Residue replacements in a minibinder against an NAD-binding protein

The binder covers a surface of the NAD-binding protein from Aurantimonas endophytica where helices, strands and loops together present aliphatic and aromatic side chains, along with several arginines. All structures and binding changes described here are computed predictions, not measurements.

Target sequence: MIVFGLGRFGAQLLRRLTDAGYQALGVDLDPVAIRRLAGEGFRVRYGDVTEQEFWAELPLAETRWIVLAVPYGRILLTETDPRGGFLTAIRTHRFGGRVAITARDDDEARHLADGGLVDLILYPFDEAALSAARQIADRDEEHQGLASRGTAA

Starting binder sequence: SFFRFDFNAGDFDRLRLVLLFFLVWVAFFYDDGLIDDDELEDLLEAFARRVRLENPGFPVTLRRDPEDNTITVSYKSPDESETFTYDLTSH

A model of the two together, with the target as the first chain:
Amino acid sequence: MIVFGLGRFGAQLLRRLTDAGYQALGVDLDPVAIRRLAGEGFRVRYGDVTEQEFWAELPLAETRWIVLAVPYGRILLTETDPRGGFLTAIRTHRFGGRVAITARDDDEARHLADGGLVDLILYPFDEAALSAARQIADRDEEHQGLASRGTAA
Amino acid sequence: SFFRFDFNAGDFDRLRLVLLFFLVWVAFFYDDGLIDDDELEDLLEAFARRVRLENPGFPVTLRRDPEDNTITVSYKSPDESETFTYDLTSH
Repeated sequence: MIVFGLGRFGAQLLRRLTDAGYQALGVDLDPVAIRRLAGEGFRVRYGDVTEQEFWAELPLAETRWIVLAVPYGRILLTETDPRGGFLTAIRTHRFGGRVAITARDDDEARHLADGGLVDLILYPFDEAALSAARQIADRDEEHQGLASRGTAA
Repeated sequence: SFFRFDFNAGDFDRLRLVLLFFLVWVAFFYDDGLIDDDELEDLLEAFARRVRLENPGFPVTLRRDPEDNTITVSYKSPDESETFTYDLTSH
């Protein structure tokens, strides 16, 4: 499996997947994160998720899961969501496995899910993740009010 | 849905992976203090109930041991069963 983004969440995910016996590869643009995790004995590779040539070099036919564990903010010089570029690259390279992606809130999650390429959505941001966790615990009906159900606390 | 589980009888590795993703996610917030012990227990039970509801042939349990700070995961299929322990303290 491949984990894109080796911040706090992505690095912890890479460590736990590796400890559980998965052959996990971590990918990041930050050479400091790459050196640290390589020094800890994990499989990591420097790469830019936005570059099509980098995607062509990945072992996608042998990969069952791709995880985008980095919340991409808007680039000040562009109007496009970088996560759209990630999903486009997955489609372009005809990846046949499953996709997990991070989302900041329910509106982003619905937008990312509309393409049919995403199998699991992860909430790494405190407000949205806590609201989603409380909704799961309460067994409430799903609707846009996940945040509103969590806010009464 | 945000916790969609595509589960079939021949896919224990997928179920194990989805359970592991959930545990890493929950442990991340528990370790940061964003959820307390009671919220953790509620989340574990709610998640286990959801998996059982969507996969009626695969009984799943998540049991926390607060003394060891671990979660024991048990699940079965018609052909096999597996139990593994997840350490909430990371290493």

The 91-residue starting binder has no reliably predicted position on the target. Each step makes replacements in the parent sequence, which is the best binder design up to that point.

Step 1. S1N at the N-terminus and D42E in helix 2 leave predicted binding about the same. Neither the variant nor the parent sequence can be placed on the target with confidence, so there are no contacts to compare. The parent sequence stays as it is.

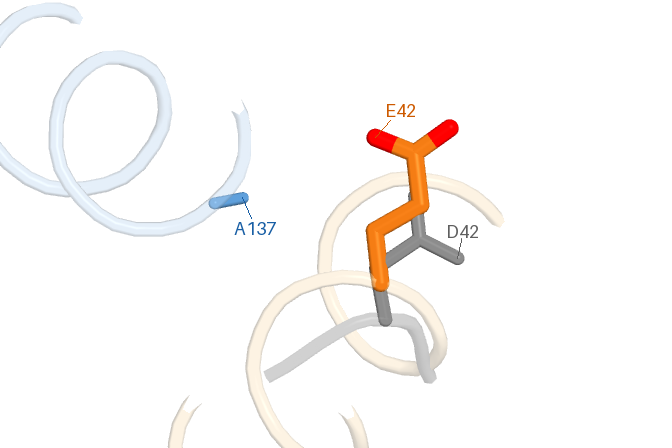
Binder D42E with target A137; close-ups show the old side chain in gray, the new one in orange and target residues in blue. Throughout, dashed lines are the polar contacts of just the one model drawn; the text goes by what most predictions agree on, which may be fewer bonds.

Step 2. F47L in helix 2 is predicted to be tolerated, without benefit. L47 finds no consistent partner on the target, and the replacement is not kept.

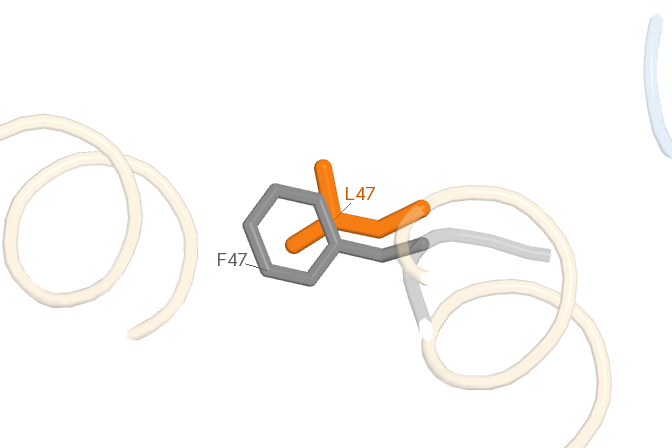
Binder F47L, with no target residue near enough to draw.

Step 3. With F21I in helix 1, the design is expected to be a stronger binder. It now takes up a defined position, with I21 resting against target strand residue L122. The smaller, branched isoleucine may fit this hydrophobic surface more easily than a phenyl ring, although the earlier pose is too uncertain to show a clash. F21I is carried forward.

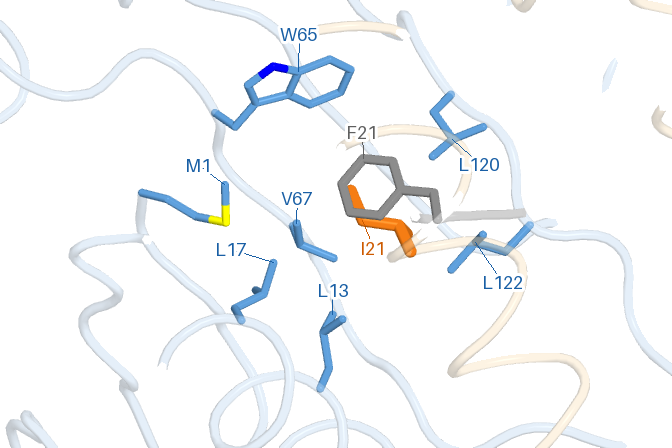
Binder F21I among target M1, L13, L17, W65, V67, L120 and L122.

Step 4. D32W in helix 1 and S90N in the C-terminal loop are predicted to be damaging. In the parent sequence, D32 forms a salt bridge with target R8, while S90 only grazes target Q12 and R16. The variant has no dependable pose. Exchanging a paired charge for a bulky indole is a plausible cause, but the two effects cannot be separated. Both replacements are dropped.

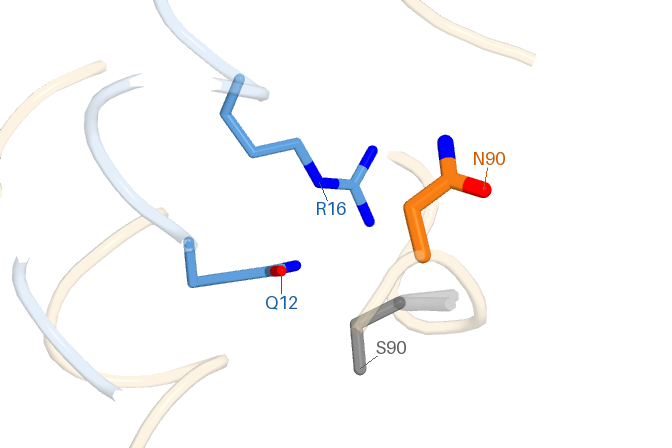
Binder S90N near target Q12 and R16, with the variant overlaid on the earlier pose.

Step 5. S1Y at the N-terminus and D87G in strand 3 have a neutral predicted effect. Position 1 makes no lasting contact with either side chain, and position 87 loses its backbone hydrogen bond to target R16. The binder shifts, so that W25 trades target P124 for T102, and binder F2 and V18 leave target I121 and L120. The parent sequence is retained.

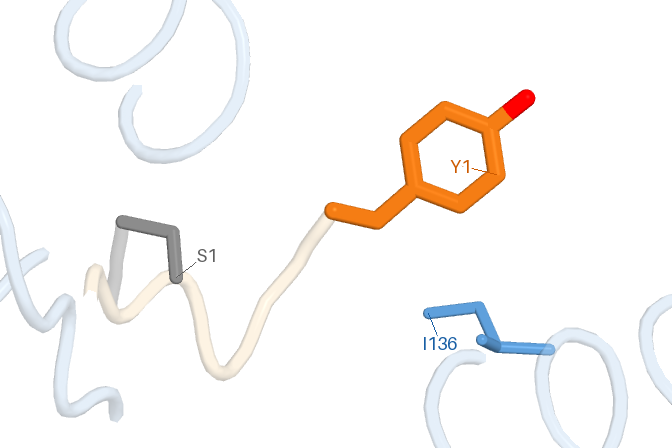
Binder S1Y near target I136, with the old binder overlaid on the new pose.

Step 6. With F7L in a loop and F28N in helix 1, the modelled interaction gets much stronger. Position 7 has no stable contact before or after. N28 keeps the contacts of F28 with target R8 and F9, and adds packing and a backbone hydrogen bond with target Y72. In the shifted pose, binder W25 leaves target P124, meets T102 and hydrogen-bonds to the backbone of target Y123. A smaller, polar residue at 28 may let helix 1 settle better, though F7L could also contribute. Both enter the parent sequence.

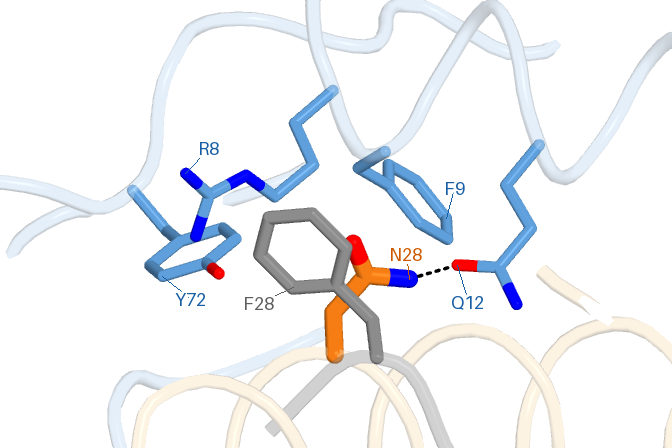
Binder F28N with target R8, F9, Q12 and Y72.

Step 7. W25V in helix 1 and Y86D in strand 3 give a far poorer predicted binder. W25 lies against target F9, Y72, T102, L122, Y123 and F125, whereas V25 reaches only F9 and P124 and cannot supply the indole's hydrogen bond. D86 also loses the contact of Y86 with target R16. The shifted binder gains salt bridges to target R64 and R98, which apparently cannot make up for the lost aromatic packing. Neither replacement is kept.

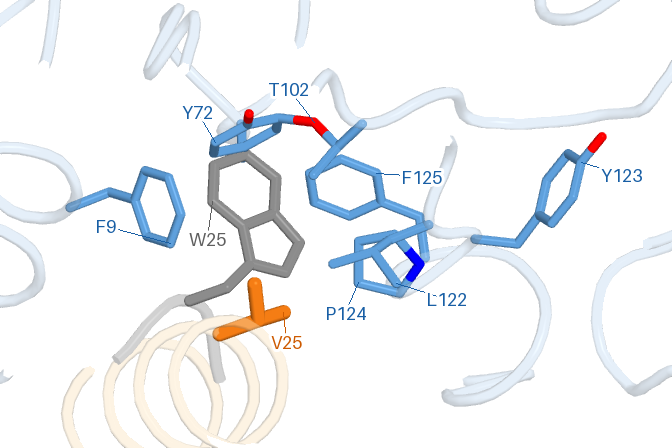
Binder W25V with target F9, Y72, T102 and L122 through F125.

Step 8. The predicted effect of F2P in the N-terminal loop and D42E in helix 2 is negative. As the pose changes, position 2 moves from target A133 to D119 and L120, and binder I35 leaves target F125. D42 forms a salt bridge with target R134, but E42 has no regular partner despite its equal charge. That loss may matter here, whereas step 1 had no defined interface to disturb, but the proline could equally be responsible. The variant is set aside.

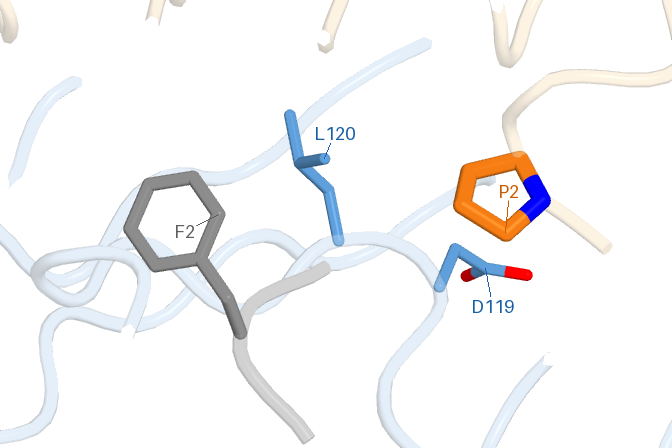
Binder F2P near target D119 and L120, with the old binder overlaid on the new pose.

Step 9. V18L and V24F, both in helix 1, are predicted to be severely damaging. In the parent sequence, V18 touches target W65, and V24 nestles among target F9, Q12, L13 and R16. The variant can no longer be positioned reliably. Both new side chains are larger, so crowding at either site is a reasonable inference. Both valines stay.

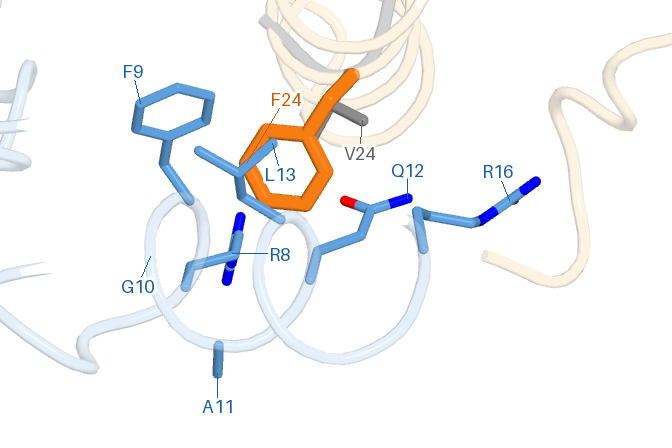
Binder V24F with target R8 through L13 and R16, with the variant overlaid on the earlier pose.

Step 10. With L17Q and V24L in helix 1, the design is expected to be a much weaker binder. Its placement again becomes uncertain. Binder L17 normally covers target M1, Y22 and W65, a hydrophobic patch that probably suits a polar amide poorly. Leucine may also overfill the space that V24 occupies against the target helix. The parent sequence is unchanged.

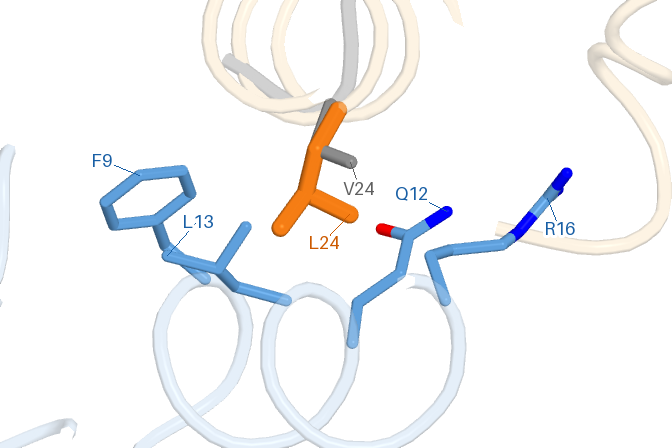
Binder V24L with target F9, Q12, L13 and R16, with the variant overlaid on the earlier pose.

Step 11. L34E, in the loop after helix 1, makes the modelled interaction weaker. L34 only brushes target Y72, and E34 holds no contact. Elsewhere, binder R14 comes against target R98, and the salt bridge from binder D42 to target R134 disappears. The small local change does not explain the result, which may be indirect. L34 is retained.

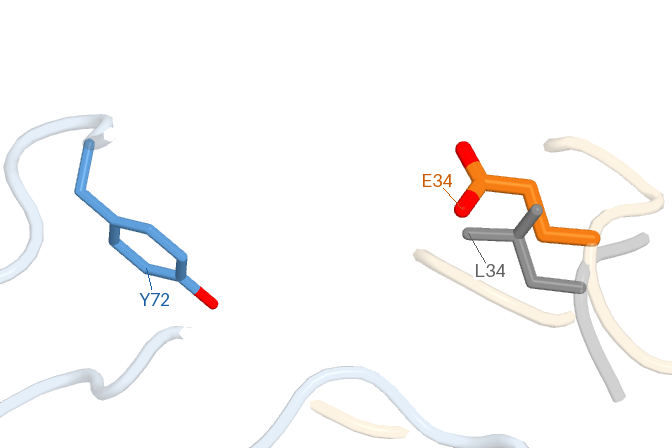
Binder L34E beside target Y72.

Step 12. S1F at the N-terminus and F29M in helix 1 yield a poorer predicted binder. F1 gains packing against target F125, and binder F2 pairs its backbone with target I121. However, F29 sits against target Y72, P124 and F125, while M29 merely skims Y72 and F125. In the altered pose, binder W25 and V26 leave target F125, and W25 loses its hydrogen bond. The terminal gains seem not to offset the loosened aromatic cluster, and both replacements are discarded.

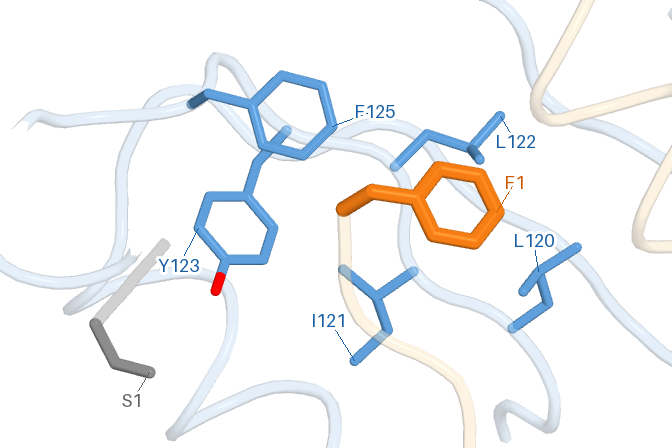
Binder S1F with target L120 through Y123 and F125, with the old binder overlaid on the new pose.

Step 13. R14E and L17I in helix 1 are predicted to be advantageous. R14 places a positive charge near target R98, whereas E14 forms salt bridges with target R64 and R98 and a hydrogen bond with W65. I17 keeps the contacts with target M1, Y22 and W65. Nearby, binder D13 engages target Y22, and I21 reaches target L13. Turning repulsion into attraction is the likeliest explanation, although R14E is not tested alone. Both are carried forward.

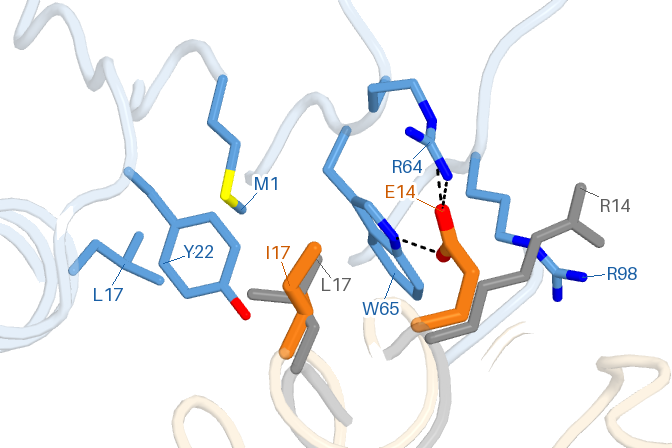
Binder L17I and R14E with target M1, L17, Y22, R64, W65 and R98.

Step 14. V18M in helix 1 and R50L in helix 2 have a negative predicted effect. M18 touches target W65 as valine does, and L50 reaches target I136 where arginine has no settled partner. Binder S90 loses a backbone hydrogen bond to target R16, but the contacts offer no clear explanation. Neither replacement is adopted.

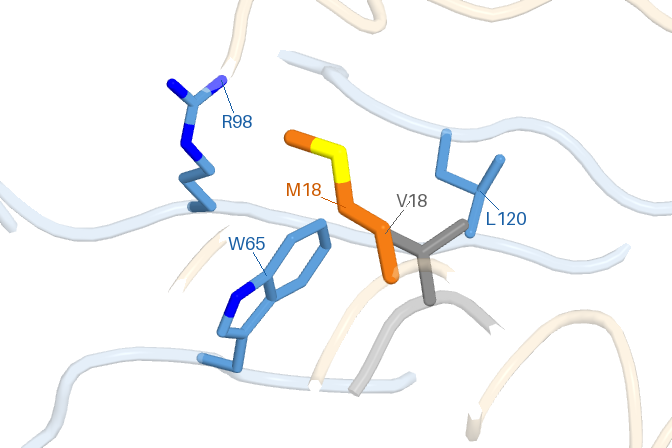
Binder V18M with target W65, R98 and L120.

Step 15. With N28D in helix 1 and L43P in helix 2, the modelled interaction gets weaker. N28 hydrogen-bonds to target R8 and lies against F9; D28 forms a salt bridge with R8 but loses F9. P43 gains contact with target F125 as the binder shifts. Proline lacks the backbone amide hydrogen that a helix uses, so distortion of helix 2 may mask any benefit of the new charge pair. The parent sequence stands.

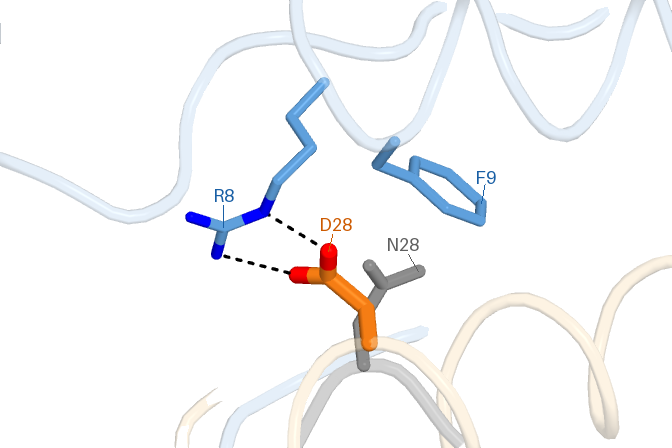
Binder N28D with target R8 and F9.

Step 16. V24T in helix 1 and H91N at the C-terminus give a better predicted binder. T24 keeps the contacts of valine with target F9, Q12 and L13, though not R16. N91 rests against target Q12, to which H91 makes a hydrogen bond. Binder W25, I35 and L43 gain packing with target F125, L130 and A133, respectively. Threonine preserves the shape of valine and may suit this partly polar site, but the credit cannot be divided. Both are kept.

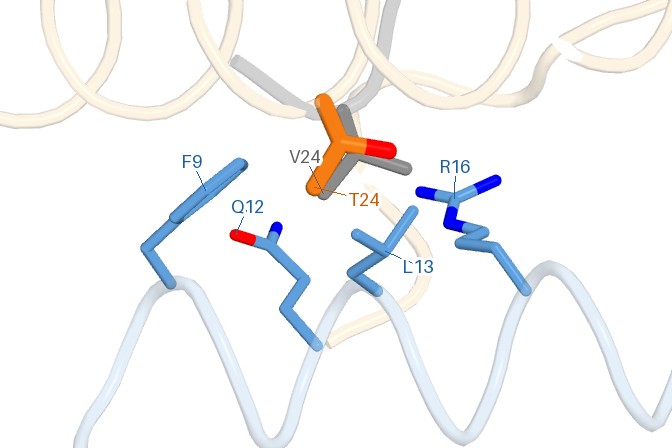
Binder V24T with target F9, Q12, L13 and R16.

The best design overall comes from step 16 and carries F7L, R14E, L17I, F21I, V24T, F28N and H91N. It is expected to be a far stronger binder than the starting design, and its interface is predicted with confidence.

Final binder sequence: SFFRFDLNAGDFDELRIVLLIFLTWVANFYDDGLIDDDELEDLLEAFARRVRLENPGFPVTLRRDPEDNTITVSYKSPDESETFTYDLTSN

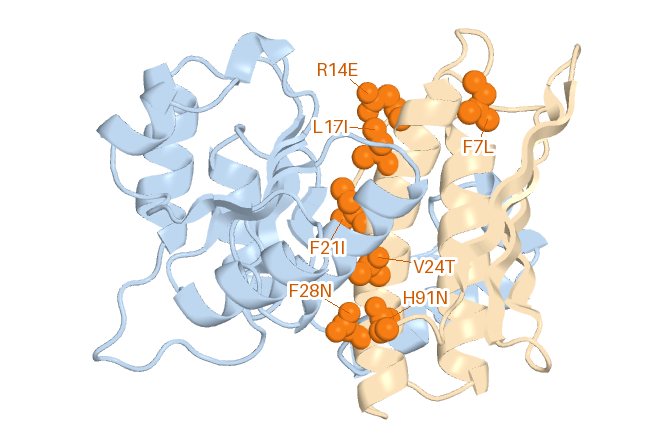
The final complex, with the target in pale blue, the binder in pale orange and side chains that differ from the start as orange spheres.

The predictions favor an interface carried by binder helix 1. Compact aliphatic residues at 17, 18 and 21 cover the patch around target Y22, W65 and L122. Aromatic W25 and F29 meet target Y72, P124 and F125, with W25 also hydrogen-bonding to the target backbone. Small polar residues at 24 and 28 lie beside target F9 and Q12, and acidic residues at 13, 14 and 32 pair with target R64, R98 and R8. Binder D42 and Y86 add support at target R134 and R16.

The predictions disfavor extra bulk at binder positions 18 and 24, a polar residue at 17, a positive charge at 14, glutamate at 34, proline within helix 2, and loss of W25, F29 or D32. Only the preferences at 21 and 34 rest on single replacements; the others are inferred from paired changes and modelled contacts.